Researcher: A loop leucine, with binder side chains gathered around it, marks this site on Na(+)-translocating NADH-quinone reductase subunit F from Candidatus Micrarchaeota.

The target sequence: MAKVKIINDGGTLEIPDGSRLLDYTKETGMLYGCESGQCGTCICKVIKGKENLNSRSASEELILAKRSAQTNERLACQIWIKKGEVEIEY

The starting 92-residue minibinder: HHHRNYSRRERRFVLRIARRLFRKYKAGGYRDPRRLFEDFVDELIREFRRDRYLLRQLRRFLRNMRRKLRKHPLSIDDVGMIVDHKMQRIVN

Modeller: The structures and binding effects, however plausible, are computed rather than measured. Each variant is built on and compared with the reference, the best design so far.

Researcher: Binder His72, in a loop, touches target Ile43 and hydrogen-bonds to target Glu73. Binder Asp78, on helix 4, touches target Thr41 and salt-bridges target Arg67. Is binding gained or reduced with His72 to Tyr plus Asp78 to Asn?

Modeller: Greatly reduced, by prediction, with no reliable bound arrangement. Losing those polar partners may be why, but the changes can't be separated.

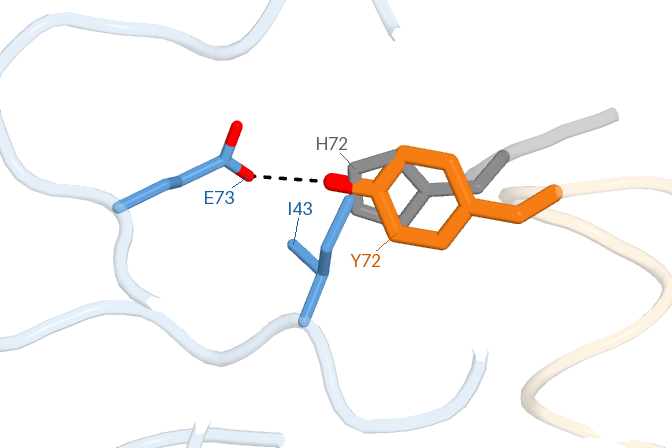
His72 to Tyr near target Ile43 and Glu73, with the old side chain gray, the new orange and target residues blue. Only one of the repeated predictions is pictured each time, with dashes for its possible hydrogen bonds; the discussion ignores those that don't recur across predictions.

Researcher: Does His72 to Ile alone impair binding?

Modeller: Yes, predicted binding is severely impaired, and the binder's placement is again uncertain. Isoleucine's side chain cannot hydrogen-bond, which this position may need.

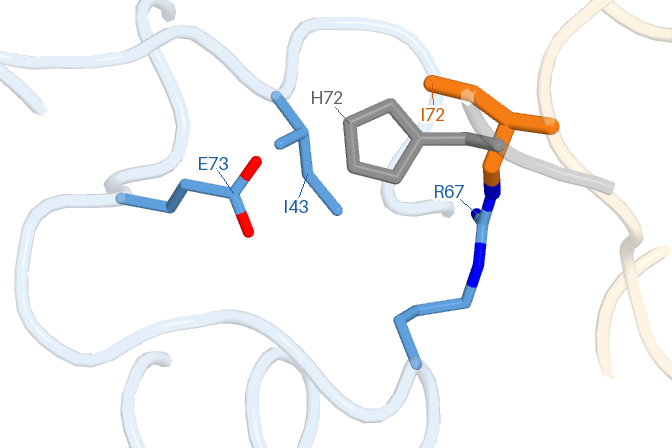
His72 to Ile near target Ile43, Arg67 and Glu73.

Researcher: Binder Met65, on helix 3, rests on target Leu31. Binder Arg89, on helix 4, pairs with target Glu27 but lies against positive target Lys26. Are Met65 to Leu, His72 to Gln and Arg89 to Tyr together harmful or helpful?

Modeller: Helpful in the model, so this becomes the reference. Leu65 only grazes target Leu31, Gln72 hydrogen-bonds to target Gly40's backbone, and Tyr89 lies against target Lys26 and Glu27. The backbone bond or relief of charge repulsion could contribute.

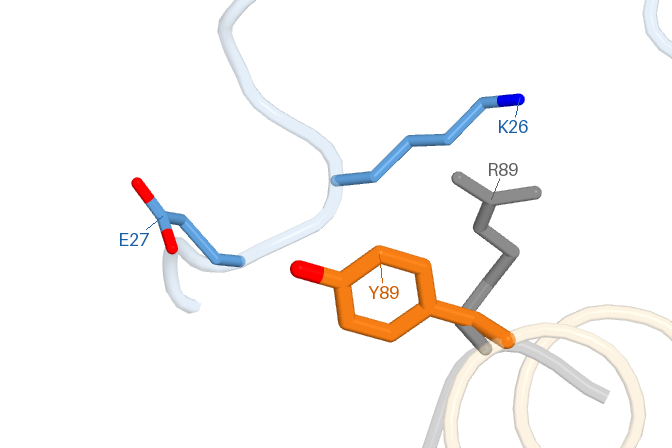
Arg89 to Tyr beside target Lys26 and Glu27.

Researcher: Binder Glu47, on helix 2, has no lasting target contact. Binder His85, on helix 4, touches target Lys26, Tyr32 and Gly33 and hydrogen-bonds to target Glu35. Does Glu47 to Arg with His85 to Asn favour or disfavour binding?

Modeller: It strongly favours predicted binding, and both changes join the reference. Arg47 makes no lasting contact either. Asn85 keeps target Tyr32 and Glu35 and hydrogen-bonds to target Gly33's backbone, while binder Gln72 and Leu74 settle against target Thr41. The smaller amide may seat the binder better, though neither change is isolated.

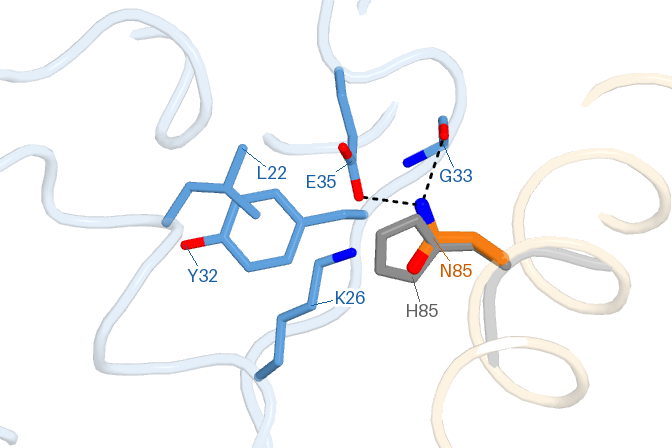
His85 to Asn among target Lys26, Tyr32, Gly33 and Glu35.

Researcher: Binder Gln72 now touches target Gly40, Thr41 and Ile43. On helix 4, Lys86 hydrogen-bonds to target Lys26's backbone, and Tyr89 leans on that lysine. Is the variant with Gln72 to Phe, Lys86 to Leu and Tyr89 to Arg the better binder?

Modeller: No, predicted worse. Phe72 keeps only target Ile43 and Leu86 loses contact, although Arg89 bonds to target Lys26's backbone. Losing the hydrogen bonds from positions 72 and 86 is a plausible cost.

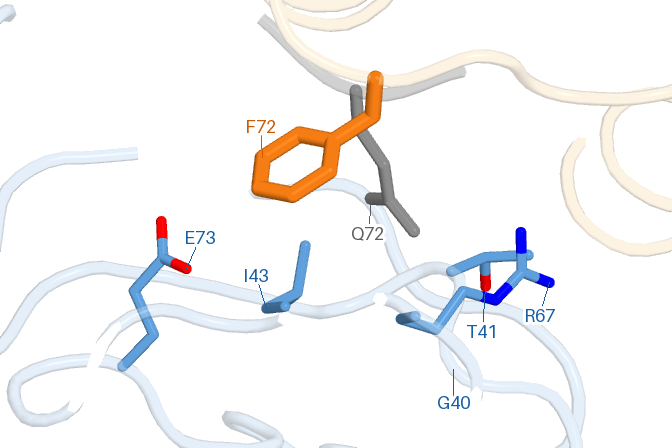
Gln72 to Phe near target Gly40, Thr41 and Ile43.

Researcher: The binder's own Arg67, on helix 3, brushes target Asn8 and Tyr90. Is binding gained or reduced with Arg67 to Asp plus Lys86 to Phe?

Modeller: Sharply reduced in the prediction, with no dependable placement. Phenylalanine cannot reproduce lysine's bond to the target backbone, but the charge reversal may also matter.

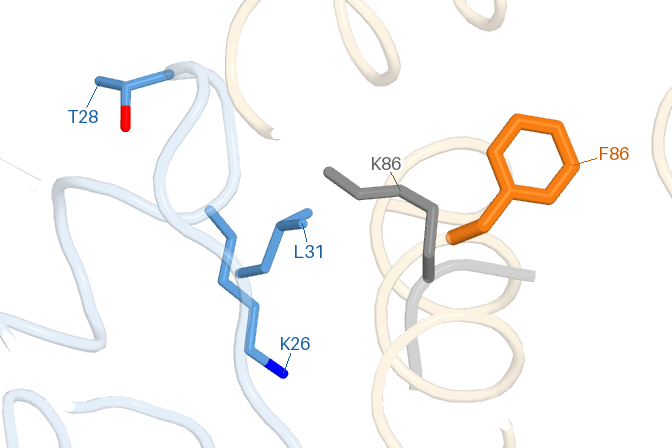
Lys86 to Phe, overlaid on the reference pose, near target Lys26, Thr28 and Leu31.

Researcher: Binder Pro73, in the loop, skims the target's Arg67. Does Pro73 to Gln, with binder Arg67 to Phe, impair binding?

Modeller: Yes, modelled binding is impaired. Gln73 gains a backbone hydrogen bond with target Arg67, but Phe67 holds no contact, and binder Lys68 loses its bonds to the backbone of target Thr41 and Ile43. Removing a rigid proline might unsettle this stretch.

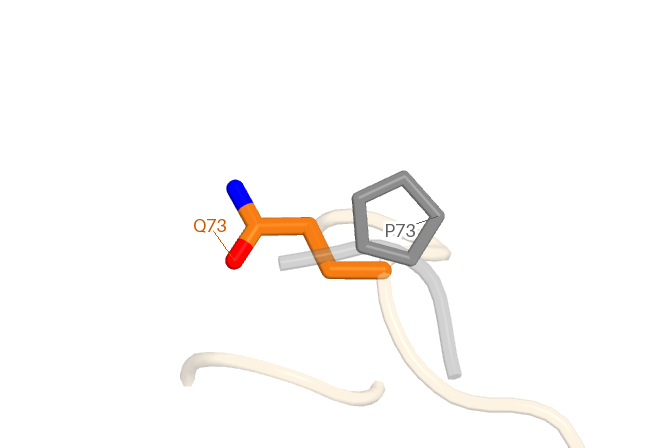
Pro73 to Gln, with no target residue near enough to draw.

Researcher: Binder His2, in a loop, and Asp77, on helix 4, lack steady contacts, while Tyr89 touches target Lys26 and Glu27. Are His2 to Arg, Asp77 to Ser and Tyr89 to Arg harmful or helpful?

Modeller: Very harmful to the computed complex. Arg89 salt-bridges target Glu27, and the other two remain unengaged. The contacts don't explain so large a drop.

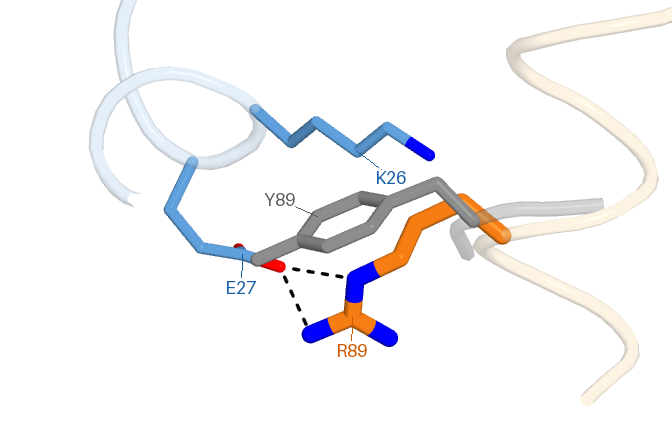
Tyr89 to Arg beside target Lys26 and Glu27.

Researcher: Binder Asp78 still meets target Thr41 and Arg67. Does Asp78 to Val favour or disfavour binding?

Modeller: It heavily disfavours predicted binding. Val78 touches target Cys39 instead, the salt bridge disappears, and binder Lys68 and Gln72 lose their hold on target Ile43. The charge pair probably anchors this region.

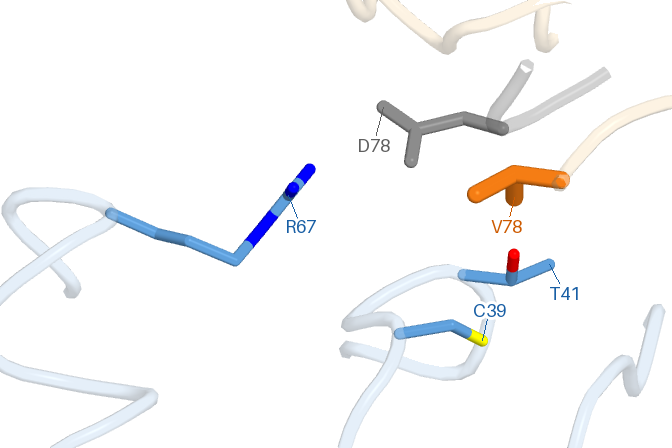
Asp78 to Val near target Cys39, Thr41 and Arg67.

Researcher: Binder Phe13, on helix 1, and Glu38, on helix 2, have no regular target partners. Is the variant with Phe13 to His, Glu38 to Asp and Tyr89 to Arg the better binder?

Modeller: No, predicted comparable, so the reference stays. His13 and Asp38 gain no partners. Arg89 salt-bridges target Glu35 but sits by target Lys26's like charge, and binder Lys86 loses its backbone bond. These effects may cancel, and arginine here is evidently not always costly.

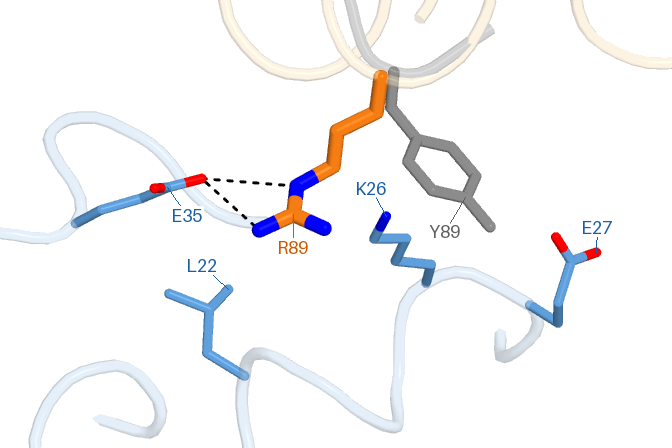
Tyr89 to Arg near target Lys26, Glu27 and Glu35.

Researcher: Does Lys86 to His, replacing the side chain bonded to target Lys26's backbone, impair binding?

Modeller: Yes, expected binding falls steeply. His86 instead touches target Leu31 and bonds to target Tyr32's backbone. These contacts apparently can't substitute for lysine's reach or charge.

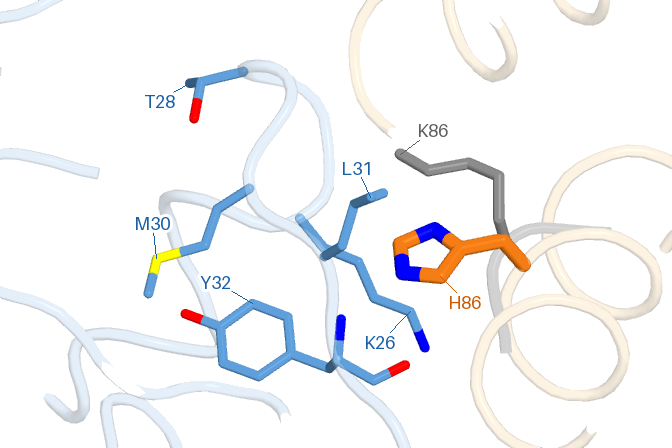
Lys86 to His near target Lys26, Leu31 and Tyr32.

Researcher: Binder Lys68, on helix 3, lies against target Leu31 and bonds to the backbone of target Thr41 and Ile43. Binder Ile82, on helix 4, touches target Leu31 and Thr41. Is binding gained or reduced with Lys68 to Gly, Asp78 to Met and Ile82 to Val?

Modeller: Predicted to be far weaker, with no trustworthy bound structure. The changes remove hydrogen-bond donors, an acid and nonpolar bulk together, so any could be responsible.

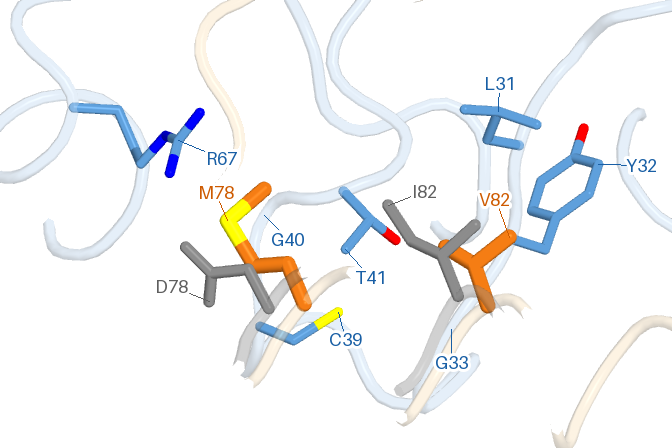
Ile82 to Val and Asp78 to Met near target Leu31, Cys39, Thr41 and Arg67.

Researcher: Binder Arg60, on helix 3, bonds to target Glu27's backbone. Are Arg60 to Lys, Lys68 to Leu and Tyr89 to Arg harmful or helpful?

Modeller: Very harmful, as modelled. Lys60 keeps that bond and Arg89 touches target Lys26. Leu68 still meets target Leu31 but cannot make lysine's hydrogen bonds, and binder Gln72 loses packing. That suggests, without proving, that nonpolar contact isn't enough at position 68.

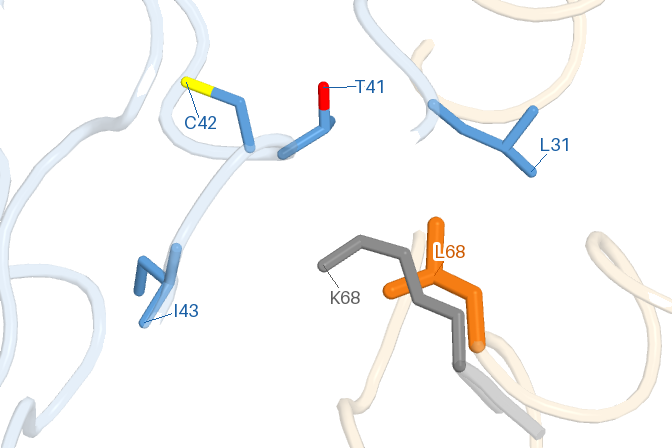
Lys68 to Leu near target Leu31, Thr41, Cys42 and Ile43.

Researcher: Binder Lys71, on helix 3, touches target Tyr90 and bonds to its backbone, while binder Asn85 bonds to target Gly33 and Glu35. Do Lys71 to Gly, Asp78 to Leu and Asn85 to Ala favour or disfavour binding?

Modeller: They strongly disfavour it in the prediction, and no convincing placement emerges. Stripping polar groups from across the interface is the likely cause.

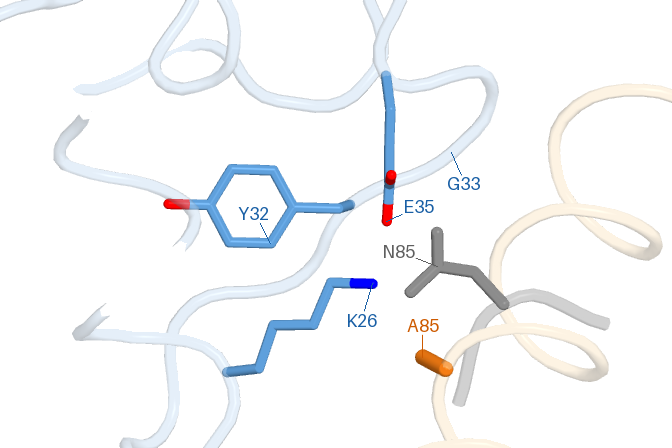
Asn85 to Ala, overlaid on the reference pose, near target Tyr32, Gly33 and Glu35.

Researcher: Binder Gln57, on helix 3, makes no persistent target contact. Is the Gln57 to Glu variant the better binder?

Modeller: No, predicted worse. Glu57 makes none either, so contacts offer no explanation.

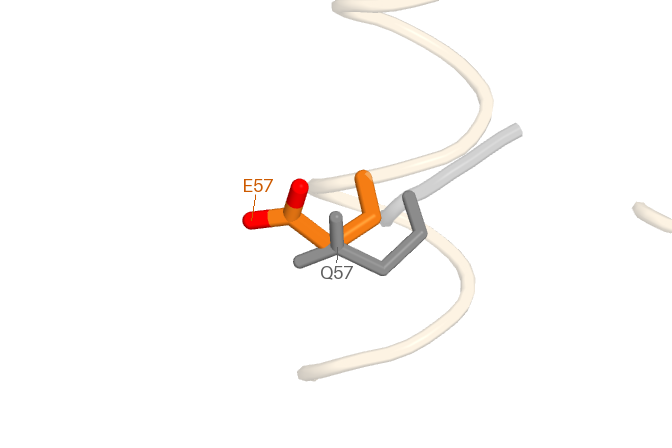
Gln57 to Glu, with no target residue close enough to show.

Researcher: Binder Leu65 now rests on target Leu31. Is binding gained or reduced with Leu65 to Met?

Modeller: Gained, by prediction, making this the reference. The restored methionine also meets target Leu31, while binder Arg67 settles on target Tyr90 and binder Lys71 salt-bridges target Glu89. A flexible, unbranched side chain may let helix 3 fit better. The earlier gain that included Leu65 therefore probably came from the accompanying changes.

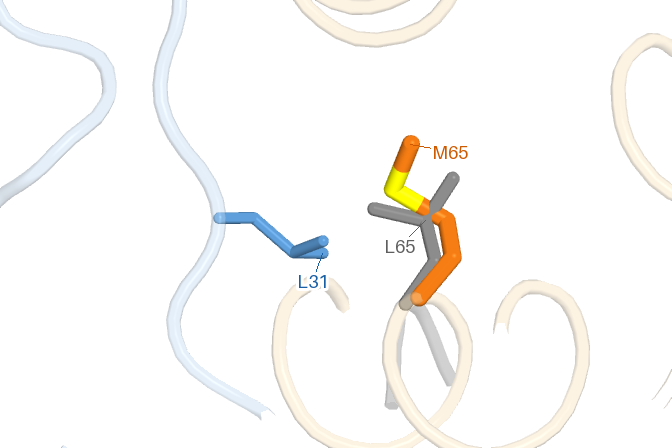
Leu65 to Met against target Leu31.

Researcher: Which design is best overall?

Modeller: That one, predicted to bind far better than the start. It carries Glu47 to Arg, His72 to Gln, His85 to Asn and Arg89 to Tyr.

Its sequence: HHHRNYSRRERRFVLRIARRLFRKYKAGGYRDPRRLFEDFVDELIRRFRRDRYLLRQLRRFLRNMRRKLRKQPLSIDDVGMIVDNKMQYIVN

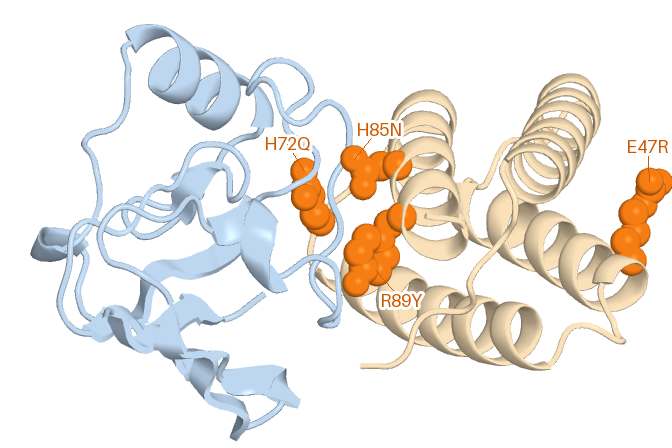
The final complex, with the target pale blue, the binder pale orange and side chains differing from the start as orange spheres.

Researcher: What does this target want from a binder?

Modeller: The predictions favour nonpolar packing around target Leu31, from binder Phe61, Met65 and Ile82, with methionine preferred over leucine at 65. Around that patch, they favour polar side chains that reach the backbone of the target's loops: binder Lys68, Gln72, Asn85 and Lys86. They also favour binder Asp78 opposite target Arg67. Binder Tyr89 fits beside target Lys26, though its advantage over arginine is uncertain.

They argue against nonpolar replacements at binder positions 68, 72, 78 and 86, histidine at 86, and glutamate at 57. The evidence is firmest where a change stands alone, and at 78 and 86 it suggests that fresh packing does not repay the loss of a well-placed charged side chain.